# Side-chain swaps in a minibinder against a TetR family protein

The target is a bacterial regulatory protein of the TetR family, from Paenibacillaceae.

Target sequence: MTADAIKKVARRHFALKGYEATSLDAIAKEIGIKKQSLYTHIQSKSELFSTVFKESVDSELAFVSQYFANLAEDASLQDQLYRFIAQYKTRYSRELNLRLILYLGFLVPEQQGDEIQKTVMQYFQFTQDKILSALKISSLKLRVSHEKFAIAFMNLLEGMLVELIYSGPDSFDLRLEASWDVFWHGVSRE

Starting minibinder: SSEREERAWEEAKQEFHEAVLELLNGGYTPELRAKVQRAKVRMRAAERRLGAAFARDEEEFRRGR

This is the structural model for those sequences.
Amino acid sequence: MTADAIKKVARRHFALKGYEATSLDAIAKEIGIKKQSLYTHIQSKSELFSTVFKESVDSELAFVSQYFANLAEDASLQDQLYRFIAQYKTRYSRELNLRLILYLGFLVPEQQGDEIQKTVMQYFQFTQDKILSALKISSLKLRVSHEKFAIAFMNLLEGMLVELIYSGPDSFDLRLEASWDVFWHGVSRE
Amino acid sequence: SSEREERAWEEAKQEFHEAVLELLNGGYTPELRAKVQRAKVRMRAAERRLGAAFARDEEEFRRGR
């Protein structure tokens, strides 16, 4: 229970402030424990961060895997891909695992975090691969290759995520509707 | 304590976010891109100083116990 509370609070701090700006004092205070008690559960801020980051990445990979494993037979792939992008708006406000990954993917300094950057790139590559696999088994009539579709889709998704992080959710729906409309007409034969 | 470093970091973070918004609204000009890069450098420097202050606090805590 206490170990779980430490990780929950730490995940929020890391997701909102990043590694360097996260304070073990502030984490302990928020939980209501003495800092000495915190150290009975963790070895260092670095160790705590590595644990939380790995769990967050594993959680988001599982989400993507399950989303594409559970595509509904009664909905088009077009609709399900649109909803895949749209769900990020909802989840960003509620999902600390997602917020942490997006913070690290778009706000982390280049001079550190080669391993972090590699891991975040792997998350997006994993997502691209799932989209590609879904396209290959679909009957969609496209005017572009599956590979070009997947690359352009990921560019659209990542652009929507940048907007979400920097501007918040208010313009997300309008931007997605416009961008999806143009994207879909550009890639589909109808 | 670290209050001075925290405030500096919050201010630099705000400046960076404002610069990014200005870039997004202003058409990605070389001037606006340079402004974002400078704000990013300042924000990261403030962040490193804050992290160092926290690290010193943790070291002092460990010695005092």
């Amino acid at each position: 229970m206490t170990a779980d509370a430490i990780k929950k609070v730490a995940r929020r701090h890391f997701a909102l402030k990043g590694y360097e700006a996260t304070s073990l004092d502030a984490i302990a205070k928020e939980i209501g424990i003495k800092k000495q008690s915190l150290y009975t559960h963790i070895q260092s801020k670095s160790e705590l961060f590595s644990t939380v980051f790995k769990e967050s990445v594993d959680s988001e990979l599982a989400f993507v895997s399950q989303y594409f494993a559970n595509l509904a037979e009664d909905a088009s792939l077009q609709d399900q891909l649109y909803r895949f992008i749209a769900q990020y708006k909802t989840r960003y406000s509620r999902e600390l695992n997602l917020r942490l990954i997006l913070y690290l993917g778009f706000l982390v300094p280049e001079q550190q975090g080669d391993e972090i950057q590699k891991t975040v790139m792997q998350y997006f590559q994993f997502t691209q691969d799932k989209i590609l696999s879904a396209l290959k088994i679909s009957s969609l009539k496209l005017r572009v290759s599956h590979e070009k579709f997947a690359i352009a889709f990921m560019n659209l998704l990542e652009g929507m995520l940048v907007e979400l992080i920097y501007s918040g959710p208010d313009s997300f729906d309008l931007r997605l509707e416009a961008s999806w409309d143009v994207f879909w007409h550009g890639v589909s034969r109808e | 304590s670290s209050e001075r470093e925290e405030r500096a970091w919050e201010e630099a973070k705000q400046e960076f976010h404002e610069a990014v918004l200005e870039l997004l609204n202003g058409g990605y000009t070389p001037e606006l891109r340079a402004k974002v890069q400078r704000a990013k450098v300042r924000m990261r420097a403030a962040e490193r100083r804050l992290g160092a202050a926290f690290a010193r606090d943790e070291e002092e805590f460990r010695r005092g116990r």

Every structure and outcome here comes from computed predictions rather than from measurement.

Step 1. As a result of swapping M to F at position 43, in the binder's second helix, predicted affinity is gained. M43 has no steady contact, whereas the ring just reaches target Y103. Binder K13 also gains a hydrogen bond to the backbone of target L16, while binder E58 stops packing on target Y39. The new touch is so light that the benefit may be indirect. This variant becomes the parent, the design on which the next swaps are made.

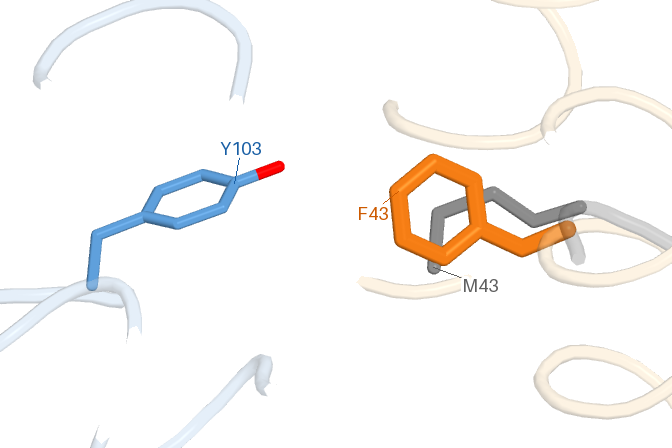
M to F at position 43 beside target Y103, with the old side chain gray, the new one orange and target residues blue. Each close-up shows one of several predicted models, with close polar atoms joined by dashes; a bond that most other predictions lack is treated as absent in the text.

Step 2. With F to Y at position 16, in the first helix, the modelled association seems to hold. The added hydroxyl replaces packing against target Y166 with a hydrogen bond to it. Binder H17 loses Y166, and binder R44 picks up target V108. These exchanges apparently cancel, and the parent keeps F16.

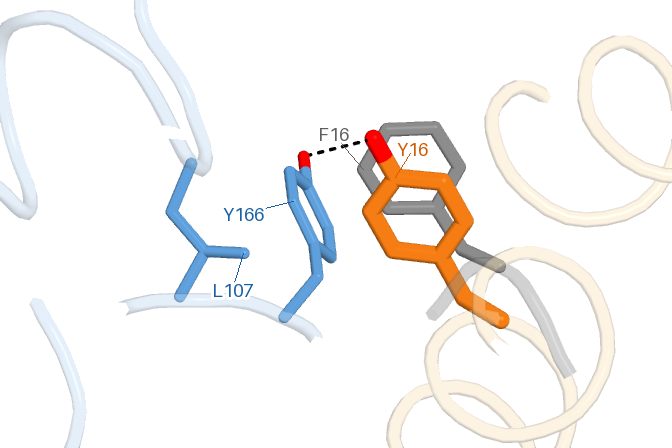
F to Y at position 16, with target L107 and Y166.

Step 3. A variant with K to I at position 13, L to Y at 50 and F to W at 54 is predicted to be a far weaker binder. No reliable pose emerges. Isoleucine cannot make the side-chain hydrogen bond to target L16, and two larger rings may crowd the target's A21–S23 loop, where the second helix rests L50 and F54. The causes cannot be separated, and the parent stays.

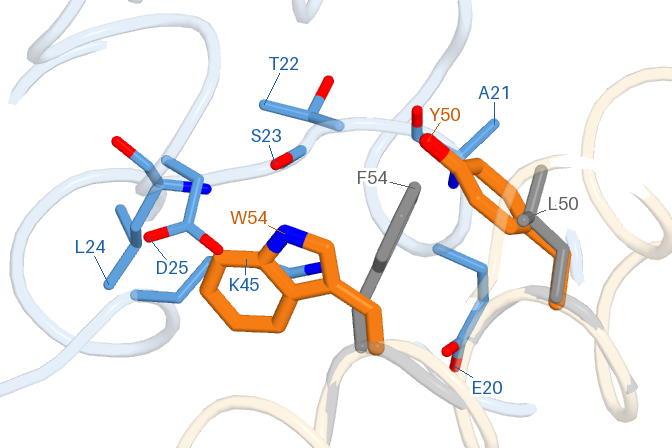
F to W at 54 and L to Y at 50, overlaid on the parent's pose, with target E20–D25 and K45.

Step 4. After H to R at position 17, F to M at 43 and E to A at 58, much of the predicted affinity is lost. The complex cannot be modelled with confidence. The swaps undo step 1, alter a residue packed on target Y166, and remove the carboxylate that forms a salt bridge with target K35 and a hydrogen bond with Y39. Any could contribute, and none is kept.

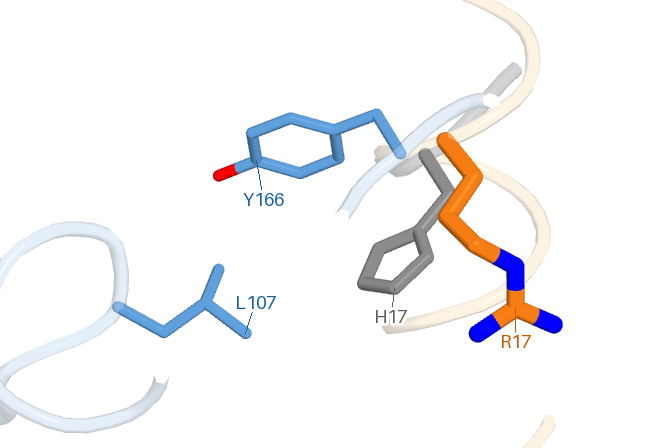
H to R at position 17, overlaid on the parent's pose, with target L107 and Y166.

Step 5. With H to Q at position 17, L to E at 21 and N to H at 25, the computed association seems to improve. Along the first helix, residues 17 and 21 still pack on target Y166 and S167, respectively, while residue 25 moves its hydrogen bond from target R175 to E163. Polar side chains may suit this hydroxyl-bearing, charged surface, although no single swap can be credited. All three enter the new parent.

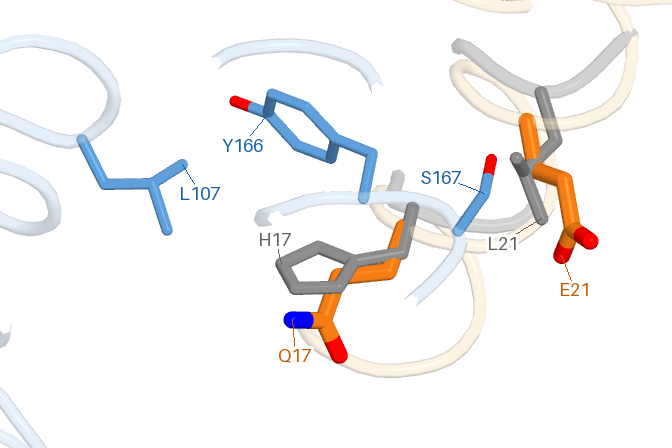
H to Q at 17 and L to E at 21, with target L107, Y166 and S167.

Step 6. Combining Q to M at position 17, E to Y at 21 and F to E at 54 gives a far weaker binder in the prediction. It has no dependable pose. A bulky ring may not fit beside target S167, and a carboxylate is a doubtful substitute for the ring covering target A21–S23, with acidic E20 and D25 nearby. The parent stands.

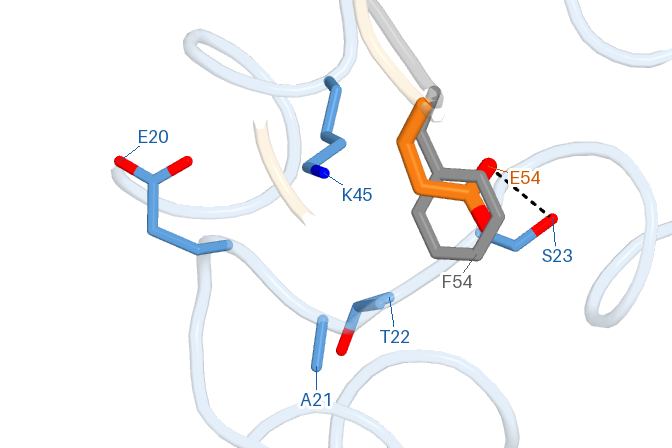
F to E at position 54, with target E20–S23 and K45.

Step 7. As a result of G to S at position 51, F to L at 54 and F to R at 61, predicted affinity drops sharply. The binder's placement becomes uncertain. In the parent, G51 grazes target E20, F54 covers the adjoining loop, and F61 lies against target K35, Q36 and Y39. Crowding at 51, lost ring surface or a positive charge near K35 could each matter. The swaps are discarded.

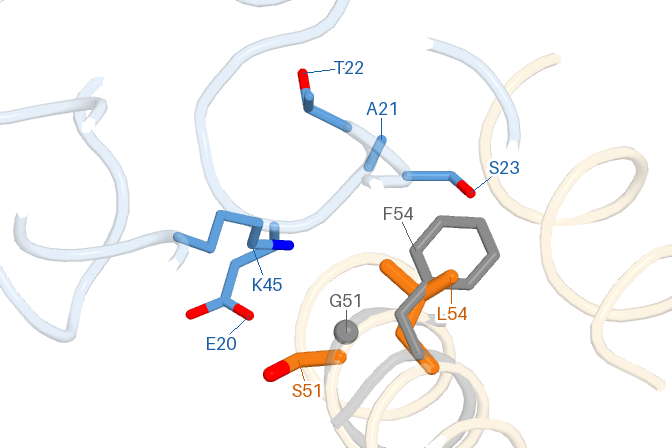
F to L at 54 and G to S at 51, overlaid on the parent's pose, with target E20–S23 and K45.

Step 8. With F to Y at position 54, the predicted association appears unchanged. Tyrosine packs on the same target residues, A21, T22 and S23, and binder R44 gains a hydrogen bond to the backbone of target L107. The ring seems to do the work, with the hydroxyl merely tolerated. F54 is retained.

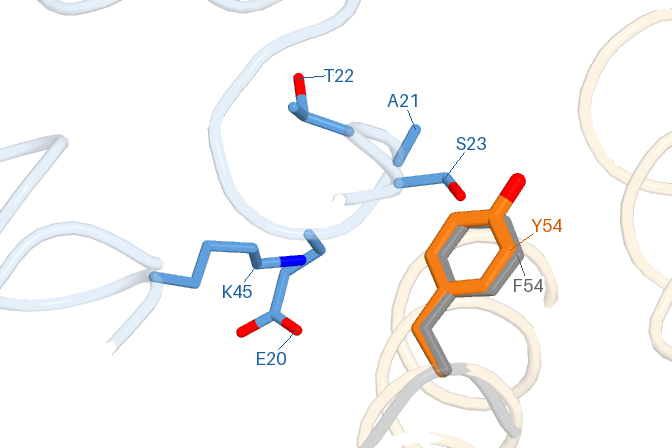
F to Y at position 54, with target E20–S23 and K45.

Step 9. The variant carrying E to I at position 21, G to Q at 51 and E to M at 58 is expected to bind far more weakly. No convincing pose is found. Methionine might preserve packing on target L24, but it cannot replace E58's salt bridge to K35. The other swaps put a branched hydrophobe by target S167 and added bulk by E20, so the cause is unresolved. The parent remains.

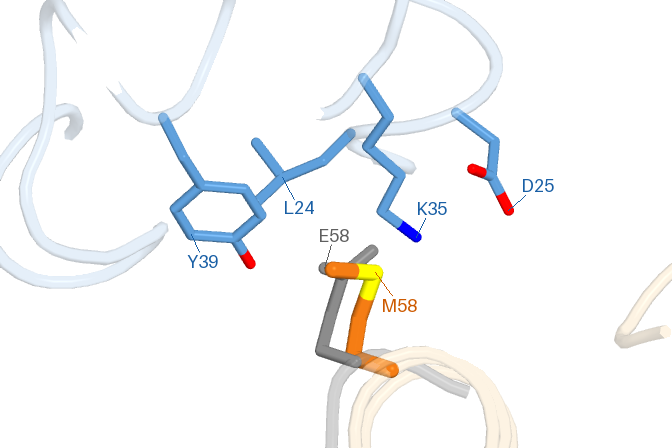
E to M at position 58, overlaid on the parent's pose, with target L24, D25, K35 and Y39.

Step 10. From L to Y at position 50 alone, a large loss of affinity is predicted. Leucine packs on target A21, but with tyrosine the model cannot settle on a pose. The longer, rigid ring probably does not fit against this loop, which could by itself account for step 3. L50 stays.

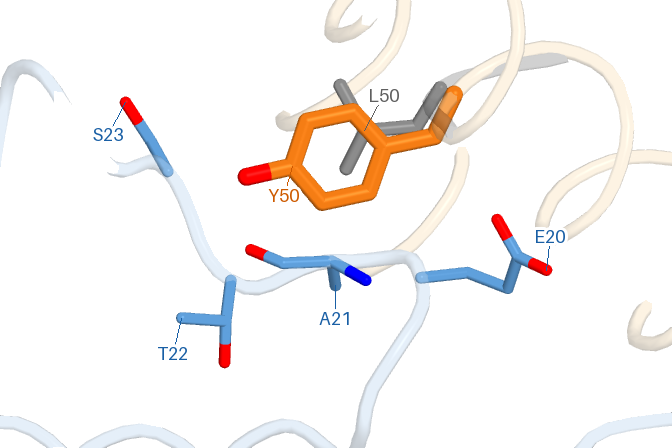
L to Y at position 50, overlaid on the parent's pose, with target E20–S23.

Step 11. With E to V at position 21, R to H at 44 and F to L at 54, the modelled association seems to hold. V21 shifts from target S167 to Y166. H44 packs on target P109, where R44 only brushed P109 and E110. L54 keeps target A21 and S23 but loses T22, and binder E6 gains a salt bridge to target K17. Leucine can thus serve at 54 in this company, suggesting that the other swaps mattered in step 7. The parent is unchanged.

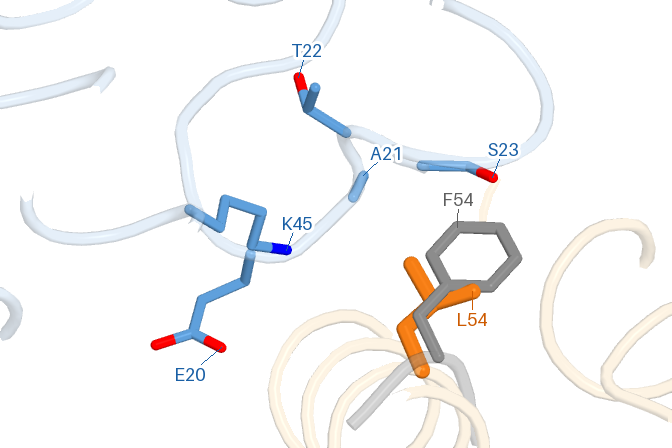
F to L at position 54, with target E20–S23 and K45.

Step 12. As a variant of the parent, F to L at position 61 is a weaker predicted binder. Leucine still meets target K35, Q36 and Y39, but the salt bridge from binder E58 to K35 disappears. Binder D57 and E58 also lose their unfavorable proximity to target D25, evidently without enough benefit. The broad ring may help seat this end of the second helix, and it is kept.

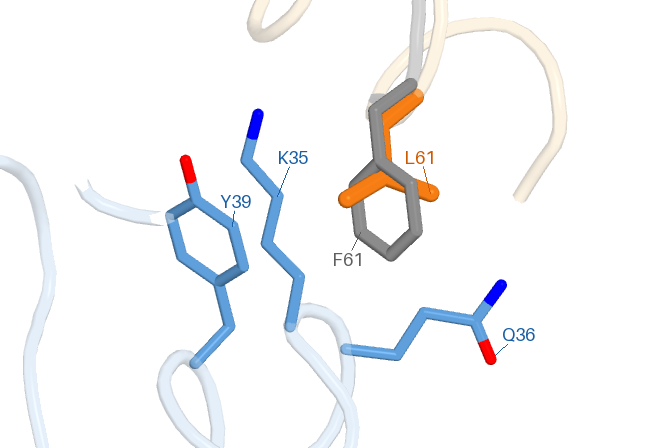
F to L at position 61, with target K35, Q36 and Y39.

Step 13. As a result of E to Q at position 21, H to T at 25 and E to W at 58, computed affinity falls steeply. Q21 gains a hydrogen bond to target S167, but T25 loses the one to E163. W58 packs on target L24 and Y39 without glutamate's bonds to K35 and Y39. Binder R62 now bonds to Y39, while binder Q17 and F61 lose packing on target Y166 and Y39, respectively. Losses on both helices plausibly outweigh the gains, and the parent stays.

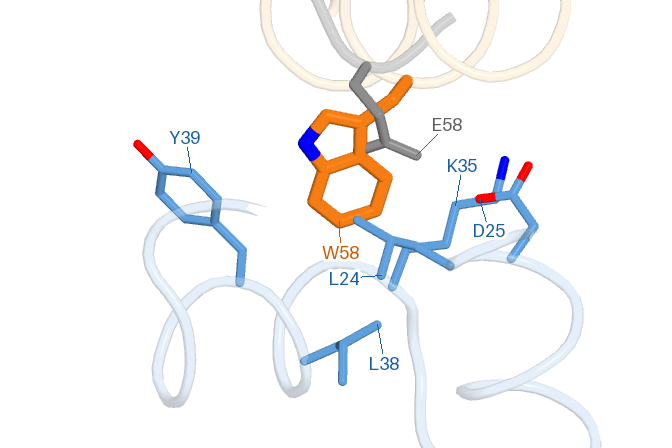
E to W at position 58, with target L24, D25, K35, L38 and Y39.

Step 14. With G to Q at position 51, the predicted association seems to deteriorate greatly. Glycine scarcely meets target E20, whereas glutamine packs on it and hydrogen bonds to target Q111. However, binder E47 now lies near the like-charged E20, and binder E58 loses target L24. A side chain here may displace the helix, so added contacts need not mean a better fit. This swap could also explain step 9, and G51 is retained.

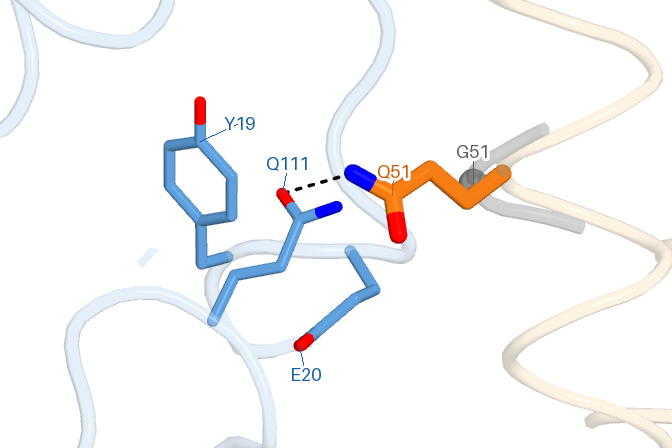
G to Q at position 51, with target Y19, E20 and Q111.

Step 15. Swapping E to S at position 21 yields a far stronger predicted binder. Serine keeps the packing on target S167 and adds a hydrogen bond. Binder H25 also gains a bond to S167 and packs on target R175, while binder K13 packs on target Y103. Q21 bonded to S167 too in step 13, so serine's advantage may lie in making that bond with a short side chain that lets its neighbors approach. This variant becomes the parent.

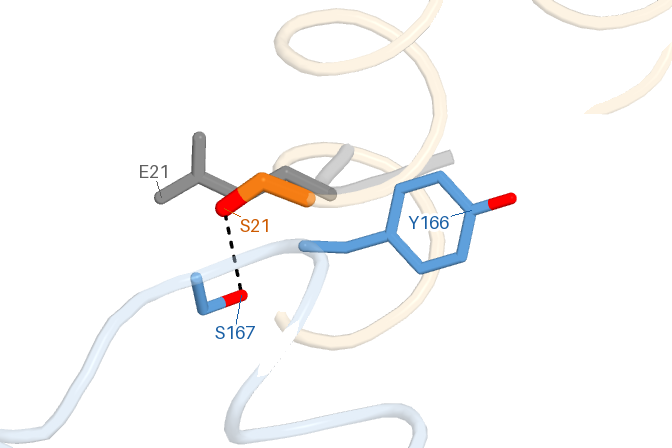
E to S at position 21, with target Y166 and S167.

Step 16. As a result of K to Q at position 13, predicted affinity is lost. Lysine bonds to the backbone of target L16 and packs on Y103, whereas glutamine makes no lasting contact. Binder Q17 also loses target L107, and binder R44 its bond to the backbone of target P109. Lysine's reach and terminal amine probably both matter, and it stays.

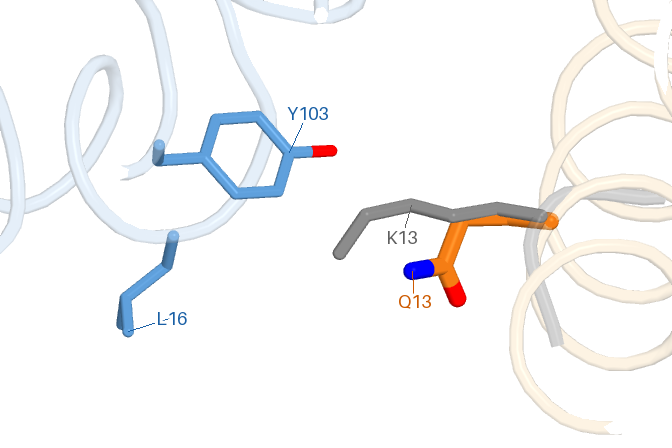
K to Q at position 13, with target L16 and Y103.

Step 17. With Q to M at position 17, E to D at 47 and F to K at 54, the modelled association seems to deteriorate severely. M17 retains target L107 and Y166. D47 retains target E20 and P109 but brings its charge close to E20. K54 loses target T22, and binder K13 loses Y103. Since L54 also lost T22 in step 11, charge at 47 or 54 is a likelier cause, though neither is isolated. The parent is kept.

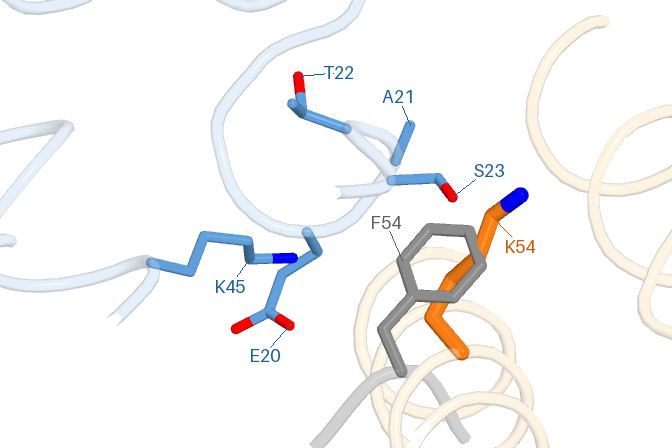
F to K at position 54, with target E20–S23 and K45.

The best design is the one from step 15, predicted to bind far better than the start and with a confidently modelled interface. It carries H to Q at 17, L to S at 21, N to H at 25 and M to F at 43.

Final sequence: SSEREERAWEEAKQEFQEAVSELLHGGYTPELRAKVQRAKVRFRAAERRLGAAFARDEEEFRRGR

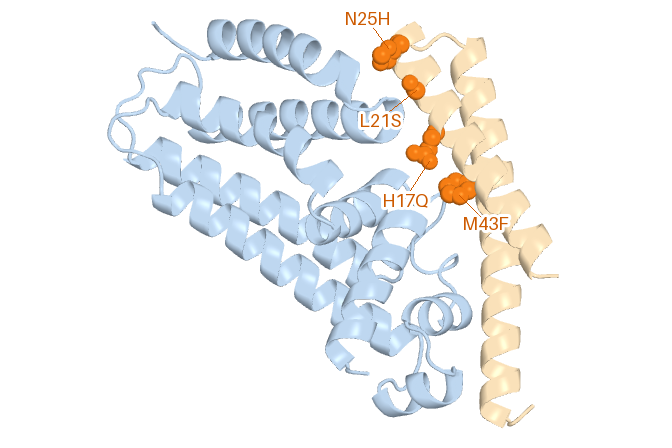
The final complex, with the target pale blue, the binder pale orange and side chains that differ from the start as orange spheres.

On the binder's first helix, the predictions favor a long lysine at 13 for target L16 and Y103, an aromatic ring at 16 for Y166, and a small hydroxyl at 21 for S167. Q17 against target L107 and Y166, and H25 bonding to E163 and S167, are supported only as part of a group.

On the second helix, they favor phenylalanine at 43, which ends up against target P109. The target's E20–S23 loop is best met by leucine at 50, glycine at 51 and an uncharged packing residue such as phenylalanine or tyrosine at 54. Around target K35 and Y39, the predictions favor a ring at 61 and glutamate at 58, although 58 is never changed alone. They argue against added bulk at 50 or 51 and shorter side chains at 13 or 61 and, less certainly, against charge at 54 or acids brought close to target E20.